A nanobody against an archaeal polymerase nucleotidyl transferase domain-containing protein

Target sequence: MMAELRRVRLSQRQKRELIRYLRGLKKELGDVEVYLFGSRVYGTPLVDSDLDMLVVSEALGRRGFIENMMVLSSLWDGSYTIEIFPYTPSQIRQYRGRKTIIHEALTKGVRIKL

Starting nanobody, numbered sequentially rather than by an antibody scheme: QVQLVESGGGLVQAGGSLRLACIASGRTSGLRAMAWFRQAPGKEREFVAAIRVLFGRTYYGESVKGRFTISRDNAKNTVYLQMNRLKPEDTAVYFCAAAREGPDDVPRPEEWDFWGQGTQVTVSS

A model of the two together, with the target as the first chain:
């Protein structure tokens, strides 16, 4: 996992916080893919820039988008701000041609399969 | 601070079914997982099944997979164990357990913070 994060513009402490969170996602969701994207991956991040995160799992099908975002955000206890975009695999297939955020995450993001 | 009370145990013929319930009370809002363990006379406590609270991920011991189903009623802080095709080897005291922090090694009893008093299940041949 640390090797996949080499291209993510975070300090070593920030990367450890992220790894802890990703392990928590695996525990709660089971099979999950995460795409890290935005300025911390391919832009010029500010000190307080968000880390953008697409979270893809079949387990997210039992709640709506807002509820999933709230629950997954509640698991975060790191020192910086994350922004979570939760979808099921079928929603990704449905929306990838219609939502710029999904297209950007899938094409420019760092993929982590958990 | 958390009390767990099991119910639904009893005597049943081999091949039959039982449904156990475990009701959690007290400071339950922080619970992250609930589980069933069992202990037969002269044997170590054995993991049966577990369910995580937030997204409902489930886990089963190999000896019960396909026969037992764990489920949870979010509104009532209740976890259930549906036990089908019971065998004499399933005879045990069944304990409910809960954890405040998400257990990493689910089958290990040390990962679980709160325990019920148990309910007896007896499967006759």
């Amino acid at each position: 996992m640390m090797a996949e994060l080499r291209r993510v513009r975070l300090s070593q402490r920030q990367k450890r916080e992220l790894i802890r969170y990703l392990r928590g996602l695996k525990k709660e969701l089971g099979d999950v893919e995460v795409y890290l994207f935005g300025s911390r991956v391919y832009g010029t991040p500010l000190v307080d820039s968000d880390l953008d995160m697409l979270v893809v799992s079949e387990a997210l099908g039992r709640r709506g988008f807002i509820e999933n975002m709230m629950v997954l955000s509640s698991l975060w206890d790191g020192s910086y701000t994350i922004e979570i975009f939760p979808y099921t695999p079928s929603q990704i297939r449905q929306y990838r041609g219609r939502k710029t955020i999904i297209h950007e995450a899938l094409t420019k993001g760092v993929r982590i399969k958990l | 601070q958390v009390q767990l009370v099991e119910s639904g145990g009893g005597l049943v013929q081999a091949g039959g079914s039982l449904r156990l319930a475990c009701i959690a009370s007290g400071r339950t809002s922080g619970l992250r997982a609930m589980a069933w363990f069992r202990q037969a006379p002269g044997k170590e406590r054995e993991f049966v099944a577990a369910i995580r609270v937030l997204f409902g991920r489930t886990y089963y011991g190999e000896s019960v997979k396909g026969r037992f189903t764990i489920s949870r009623d979010n509104a009532k802080n209740t976890v259930y164990l549906q036990m089908n095709r019971l065998k004499p080897e399933d005879t045990a005291v069944y304990f409910c357990a809960a954890a405040r922090e998400g257990p990493d090694d689910v089958p290990r009893p040390e990962e679980w913070d709160f325990w019920g008093q148990g309910t007896q299940v007896t499967v006759s041949s």

All structures and binding effects described here were predicted from computer models of the interface, and none was measured.

1. The first candidate changed the binder's arginine 32 to glutamine and leucine 54 to tyrosine. Arg32, in CDR1, had formed a salt bridge with target Glu28, while Leu54, in CDR2, lay against target Glu28, Val71 and Leu75. With both mutations applied, predicted binding went down. Gln32 found no stable partner, and Tyr54 kept a backbone hydrogen bond to target Arg63 but packed only against Val71. Either loss could have been responsible.

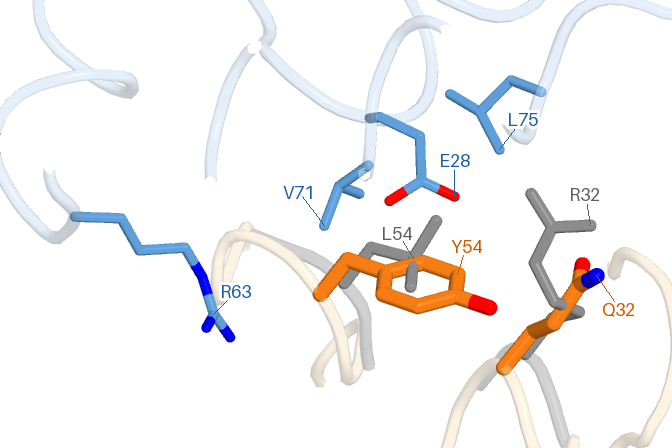
Arginine 32 to glutamine and leucine 54 to tyrosine near target Glu28, Arg63, Val71 and Leu75, with old side chains gray, new ones orange and target residues blue. Only one of the repeated predictions is pictured each time, with dashes for its possible hydrogen bonds; the text goes by what most predictions agree on, which may be fewer bonds.

2. Phenylalanine 55 to leucine altered a CDR2 residue that nestled among the target's helical residues Glu28, Leu29, Leu60, Val71 and Leu72. Predicted affinity was compromised. Leu55 reached Leu29, Val71 and Arg63 but none of the others, and the binder's Leu54 lost its bond to Arg63. The smaller side chain probably could not cover this largely hydrophobic patch as the ring had.

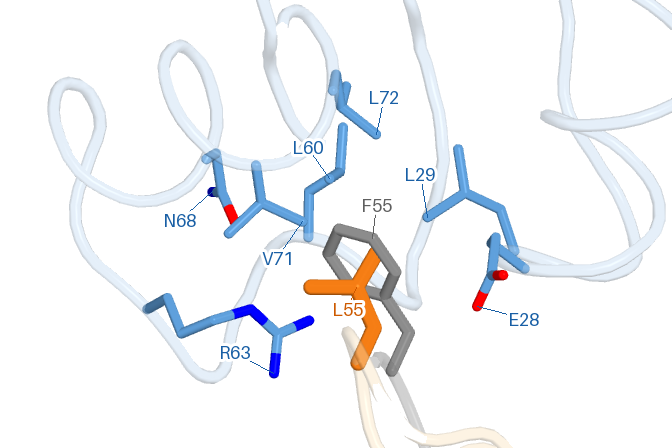
Phenylalanine 55 to leucine among target Leu29, Leu60, Val71 and Leu72.

3. Glycine 56 to threonine added a side chain where CDR2 only grazed target Arg62. When it came to this mutation, modelled binding got much worse. The nanobody could no longer be placed reliably, so there were no contacts to interpret. A side chain branched so near the backbone may have strained the loop.

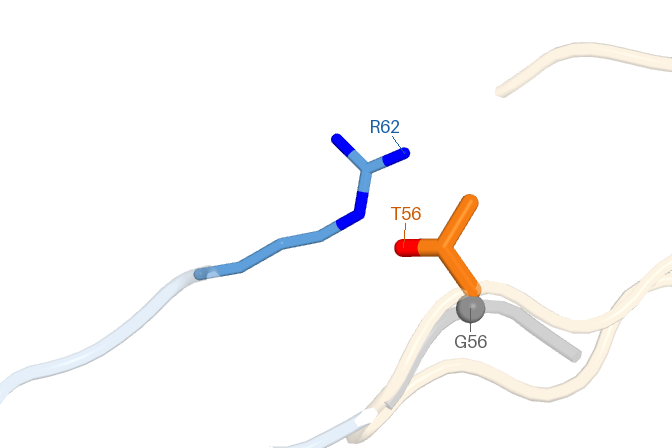
Glycine 56 to threonine beside target Arg62.

4. In CDR3, glutamate 101 to serine was paired with glycine 102 to serine. Glu101 had no lasting contact with the target, and Gly102 just brushed target Lys27. Against the starting nanobody, this candidate won on predicted binding and became the best design so far. Ser101 remained uninvolved, while Ser102 made a backbone hydrogen bond to Lys27; the binder's Arg57 gave up its bond to target Lys26. The new bond may have helped, but the two mutations were not tested separately.

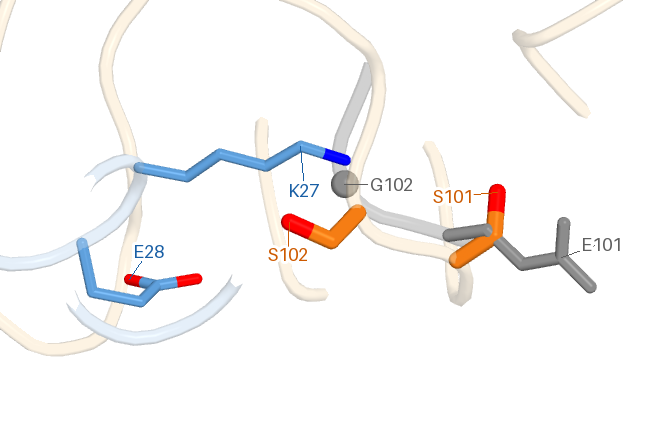
Glutamate 101 to serine and glycine 102 to serine near target Lys27 and Glu28.

5. Phenylalanine 55 to leucine was tried again, now alongside the two serines, with the ring still seated in the patch around target Leu29 and Val71. With this mutation applied, computed binding fell sharply. Leucine again missed Glu28, Leu60 and Leu72. The binder's Arg57 gained contact with Glu28, but its Leu54 came away from Glu28, Arg63 and Val71, suggesting that the ring also helped hold its neighbour in place.

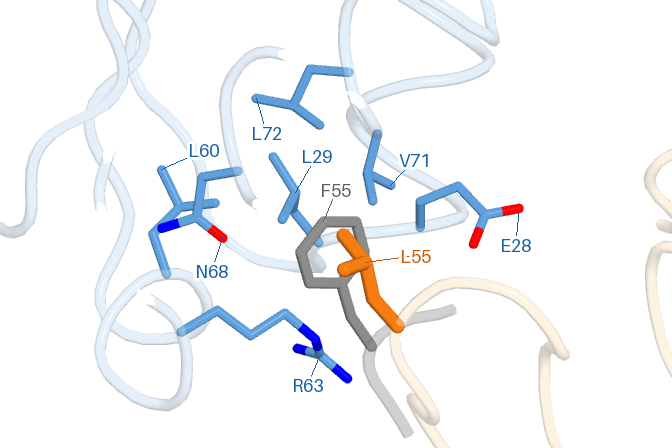
Phenylalanine 55 to leucine with target Glu28, Leu29, Leu60, Arg63, Val71 and Leu72.

6. This candidate combined arginine 52 to proline with leucine 54 to aspartate in CDR2. Arg52 had lain along target Lys27 and Glu28, hydrogen bonding to the Lys27 backbone, and Leu54 had covered target Val71 and Leu75. Predicted affinity was severely compromised, and no trustworthy binding mode emerged. Proline cannot supply arginine's hydrogen bond, and aspartate would put a charge against a greasy surface, so either could have done the damage.

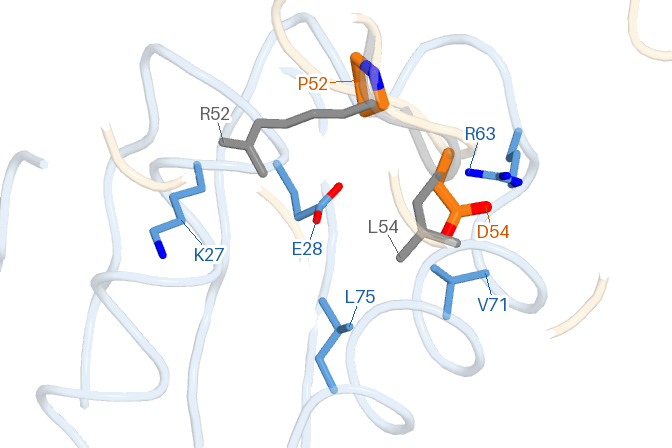
Arginine 52 to proline and leucine 54 to aspartate, laid onto the earlier design's pose, with target Lys27, Glu28, Val71 and Leu75.

7. Arginine 100 to aspartate reversed the charge of a CDR3 residue that had no persistent contact with the target. Here, predicted binding stayed about where it was, and the mutation was not kept. Asp100 also stood clear of the target, which probably explained the tolerance. A new salt bridge between the binder's Arg52 and target Glu28 brought no evident benefit.

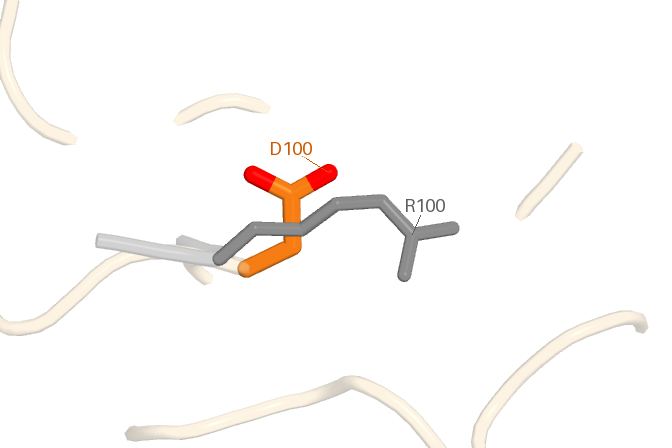
Arginine 100 to aspartate, with no target residue close enough to be drawn.

8. Arginine 57 to tryptophan replaced a CDR2 side chain that hydrogen bonded to the backbone of target Lys27. Against the best design so far, it lost heavily on predicted binding. Trp57 rested on target Leu29 and Gly30 without making that bond. Elsewhere the binder's Ser102 bonded to Glu28, its Leu54 left Glu28, and its Arg52 came close to the similarly charged Lys27. Ring packing seemed a poor substitute for a long, flexible hydrogen bond donor.

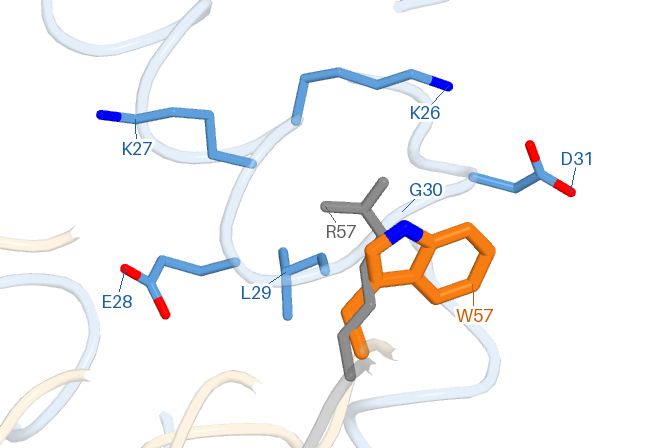
Arginine 57 to tryptophan beside target Lys26, Lys27, Glu28, Leu29 and Gly30.

9. Arginine 32 to histidine tested, on its own, the binder residue that paired with target Glu28. With histidine there, modelled binding went down. His32 made no consistent contact, and the binder's Leu54 slipped off target Leu75. New hydrogen bonds from the binder's Arg57 to Lys26 and Ser102 to Glu28 did not compensate. Histidine, shorter and mostly neutral, presumably lacked the reach and charge for the salt bridge.

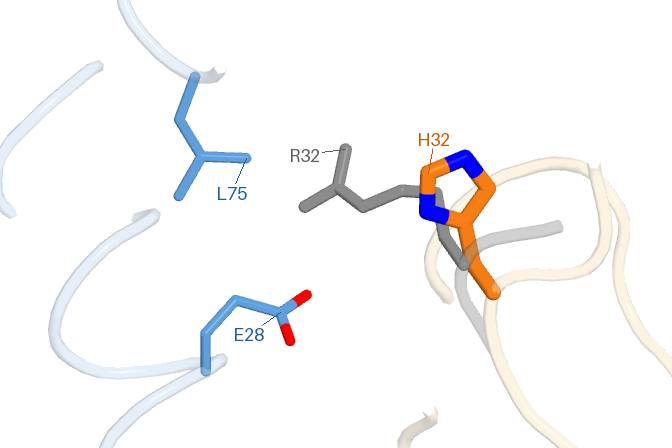
Arginine 32 to histidine with target Glu28 and Leu75.

10. Phenylalanine 55 to isoleucine put a branched aliphatic residue where the binder's ring met target Leu29, Leu60, Val71 and Leu72. Predicted affinity was badly compromised, and the model gave no dependable pose. Taken with the leucine results, this suggested that hydrophobicity was not enough and that the patch needed the size and flat shape of the ring.

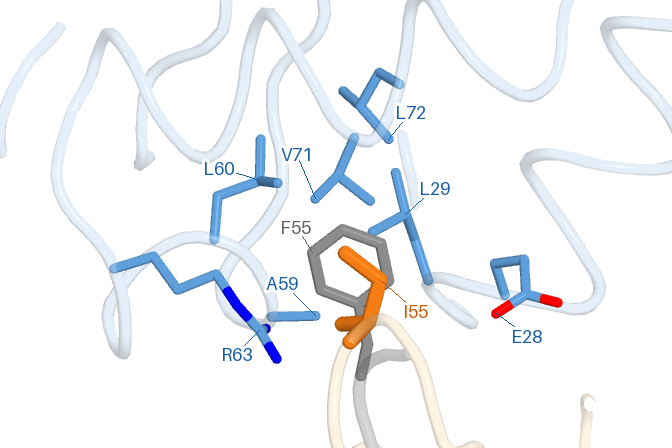
Phenylalanine 55 to isoleucine among target Leu29, Leu60, Val71 and Leu72.

11. Arginine 32 to asparagine came together with phenylalanine 55 to methionine, altering both the binder's salt bridge to target Glu28 and its contact with the hydrophobic patch. For this pair, computed binding got much worse. Asn32 had no steady partner. Met55 touched target Glu28, Leu29, Arg63 and Val71 and made a backbone hydrogen bond to Arg62, but missed Leu60 and Leu72. Both losses echoed earlier candidates, though their shares could not be separated.

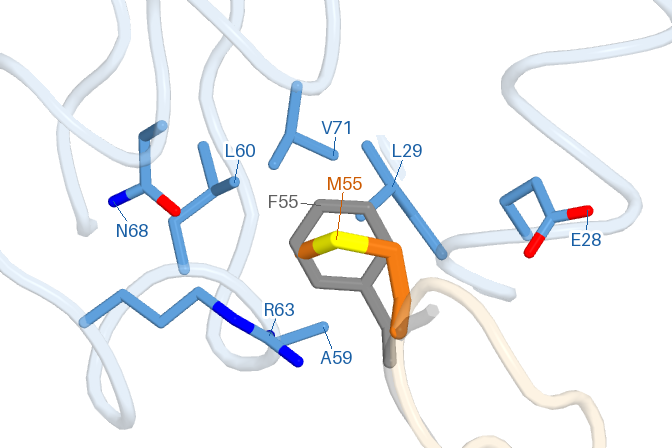
Phenylalanine 55 to methionine with target Glu28, Leu29, Leu60, Arg63 and Val71.

12. Arginine 57 to tyrosine offered a ring with a hydroxyl in place of the binder's link to the target Lys27 backbone. Compared with the best design so far, it lost on predicted binding. Tyr57 merely leaned on target Gly30 and, as with tryptophan, the binder's Leu54 left Glu28 while Ser102 bonded to it. The hydroxyl did not take over arginine's hydrogen bond, which was the likely cost.

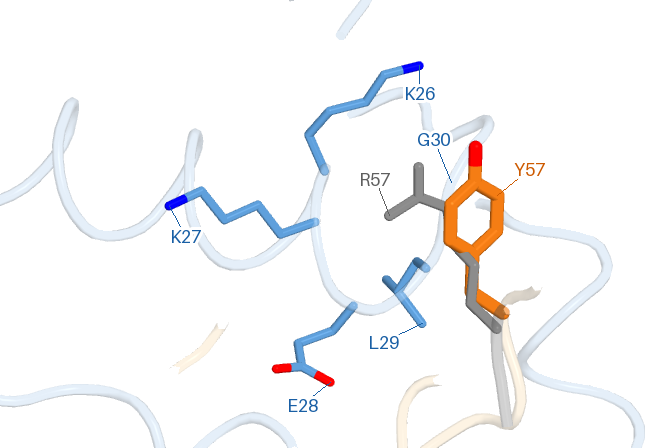
Arginine 57 to tyrosine beside target Lys27, Glu28 and Gly30.

13. Serine 101 to arginine and serine 102 to glycine revisited CDR3, where Ser101 was free of the target and Ser102 made a backbone bond to target Lys27. With both applied, predicted binding dropped steeply, and no convincing pose was found. An added positive charge near Lys27 or the loss of Ser102 might have been to blame. Glycine had been compatible with the starting pose, so it was unlikely to be the whole story.

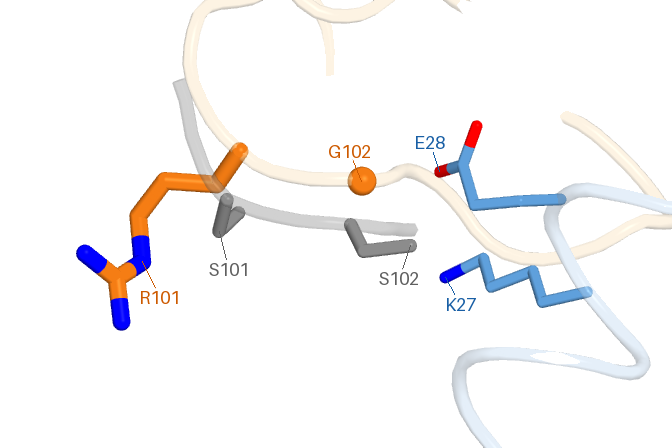
Serine 101 to arginine and serine 102 to glycine near target Lys27 and Glu28.

14. Arginine 57 to aspartate swapped the binder's donor to the target Lys27 backbone for a short acid. Modelled affinity was reduced. Asp57 formed a salt bridge with target Arg62, and the nanobody shifted: CDR1 picked up contacts with target Gly24, Ser74 and Asp77, while the binder's Arg52 lost hold of Lys27 and Glu28. The new contacts apparently did not repay the loss of the original ones.

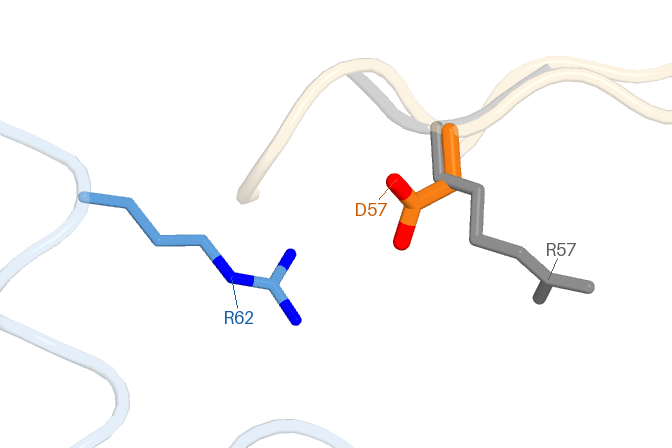
Arginine 57 to aspartate with target Arg62, the old binder laid onto the new pose.

15. Serine 102 to leucine enlarged the CDR3 residue whose backbone bonded to target Lys27. When it came to this mutation, predicted binding got far worse. Leu102 pressed against Lys27 and Glu28 without that bond, and the binder's Arg52 no longer packed on Glu28, although its Arg57 regained the bond to Lys26. A bulky nonpolar group probably crowded this charged part of the helix.

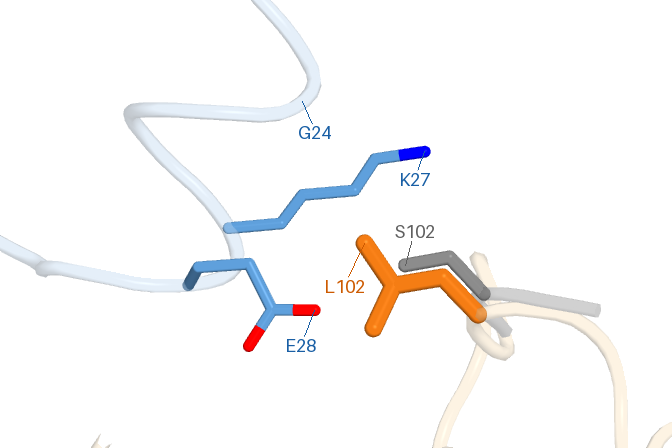
Serine 102 to leucine with target Gly24, Lys27 and Glu28.

16. Proline 107 to glycine changed a CDR3 residue with no regular target contact. Against the best design so far, it won on predicted binding and was carried forward with the two serines. Gly107 did not engage the target either. The binder's Arg57 bonded to target Lys26 and Ser102 to Glu28, while Leu54 left Glu28 and Arg52 neared Lys27's like charge. A looser loop may have settled better, but similar shifts had accompanied losing candidates, so the contacts did not explain the gain.

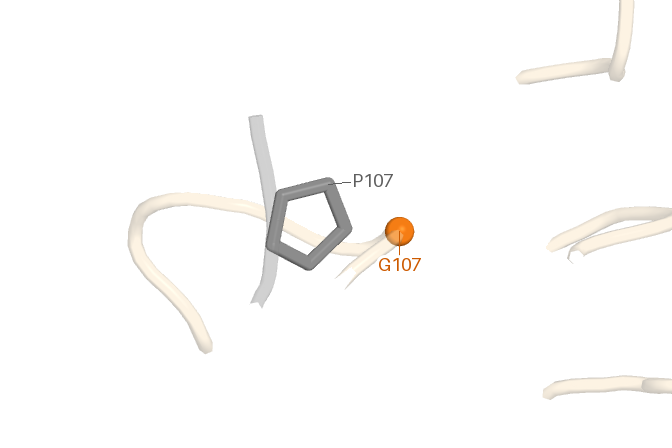
Proline 107 to glycine, with no target residue near enough to be drawn.

17. Proline 103 to aspartate placed an acid in CDR3 where the proline only skimmed target Lys27. With this mutation applied, computed binding went down a long way. Asp103 formed no salt bridge with the lysine. The binder's Arg32 and Ser102 both lost their bonds to target Glu28, which paired with Arg52 instead. This proline may have been holding the loop in a useful shape.

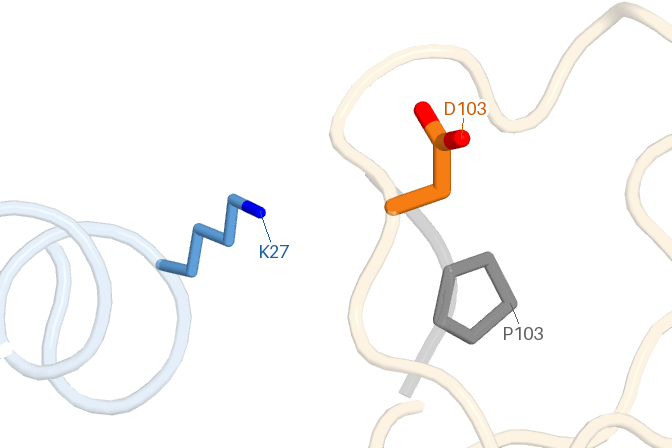
Proline 103 to aspartate beside target Lys27.

18. Glycine 56 to serine was combined with tyrosine 59 to tryptophan in CDR2. Gly56 lay at the edge of target Arg62, and Tyr59 hydrogen bonded to the target Lys27 backbone. Predicted affinity was strongly compromised. Ser56 gained a hydrogen bond to Arg62, but Trp59 hardly reached Lys27. The binder's Ser102 also lost its bond to Lys27, and Arg52 replaced Arg32 as the partner of target Glu28. Losing the tyrosine hydroxyl was a plausible cause, though neither mutation was isolated.

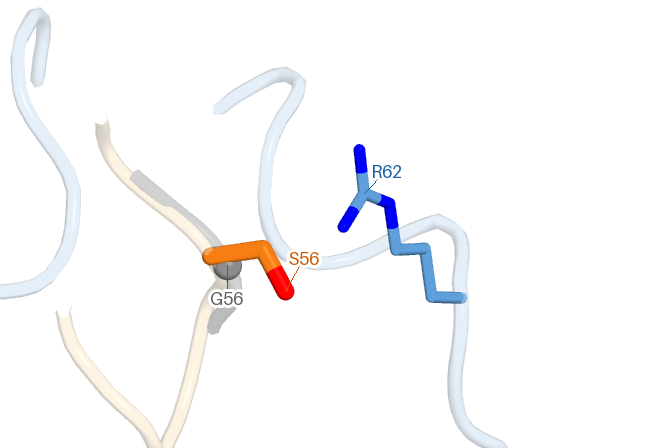
Glycine 56 to serine next to target Arg62.

19. Glycine 56 to aspartate set a negative charge where the binder had only a glancing contact with target Arg62. In this case, predicted binding stayed roughly unchanged, and the mutation was not adopted. Asp56 made a salt bridge with Arg62, and the binder's Leu54 regained contact with target Glu28. The position could evidently accept a side chain, but the bridge may only have offset the cost of giving up glycine.

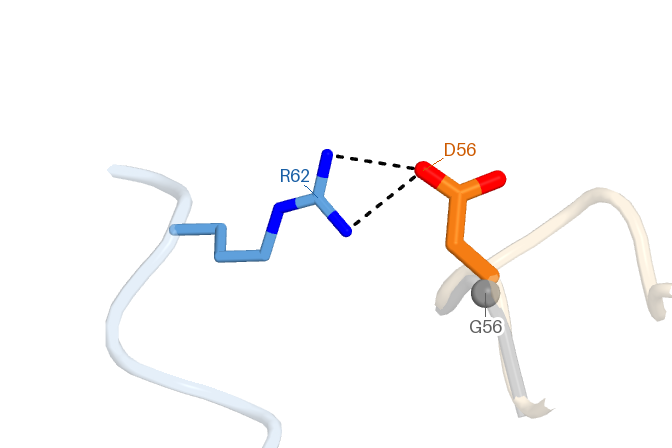
Glycine 56 to aspartate with target Arg62.

The best design overall was candidate 16, which carried glutamate 101 to serine, glycine 102 to serine and proline 107 to glycine. It had a confidently modelled interface and was predicted to bind far better than the starting nanobody.

Final sequence: QVQLVESGGGLVQAGGSLRLACIASGRTSGLRAMAWFRQAPGKEREFVAAIRVLFGRTYYGESVKGRFTISRDNAKNTVYLQMNRLKPEDTAVYFCAAARSSPDDVGRPEEWDFWGQGTQVTVSS

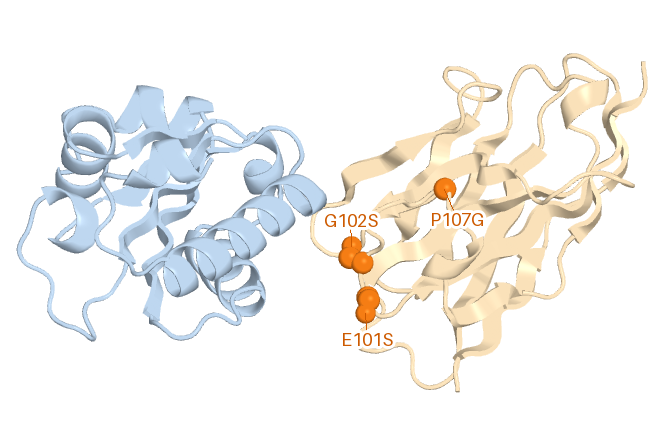
The whole final complex, with the target pale blue, the binder pale orange and the side chains that differ from the start as orange spheres.

For this target, the predictions favored a hydrophobic anchor beside a set of polar contacts. The anchor was the binder's Phe55, covering target Leu29, Leu60, Val71 and Leu72, with Leu54 next to it on Val71 and Leu75. The polar contacts centred on target Lys26, Lys27 and Glu28. The binder's Arg52, Arg57 and Tyr59 hydrogen bonded to the backbone there, its Arg32 paired with Glu28, its Asp104 paired with Lys27, and its small, polar Ser102 bonded to both. The support for Phe55, Arg32, Arg57 and Ser102 came from single mutations; Arg52, Leu54 and Tyr59 were changed only in pairs, and Asp104 was never changed.

The predictions disfavored aliphatic replacements at binder position 55, shorter neutral residues at 32, aromatic or acidic ones at 57, threonine at 56, leucine at 102 and aspartate in place of Pro103. New salt bridges to target Arg62 brought no net gain. What they rewarded was leaving the CDR1 and CDR2 side chains intact while adjusting CDR3, with serines at 101 and 102 and glycine at 107.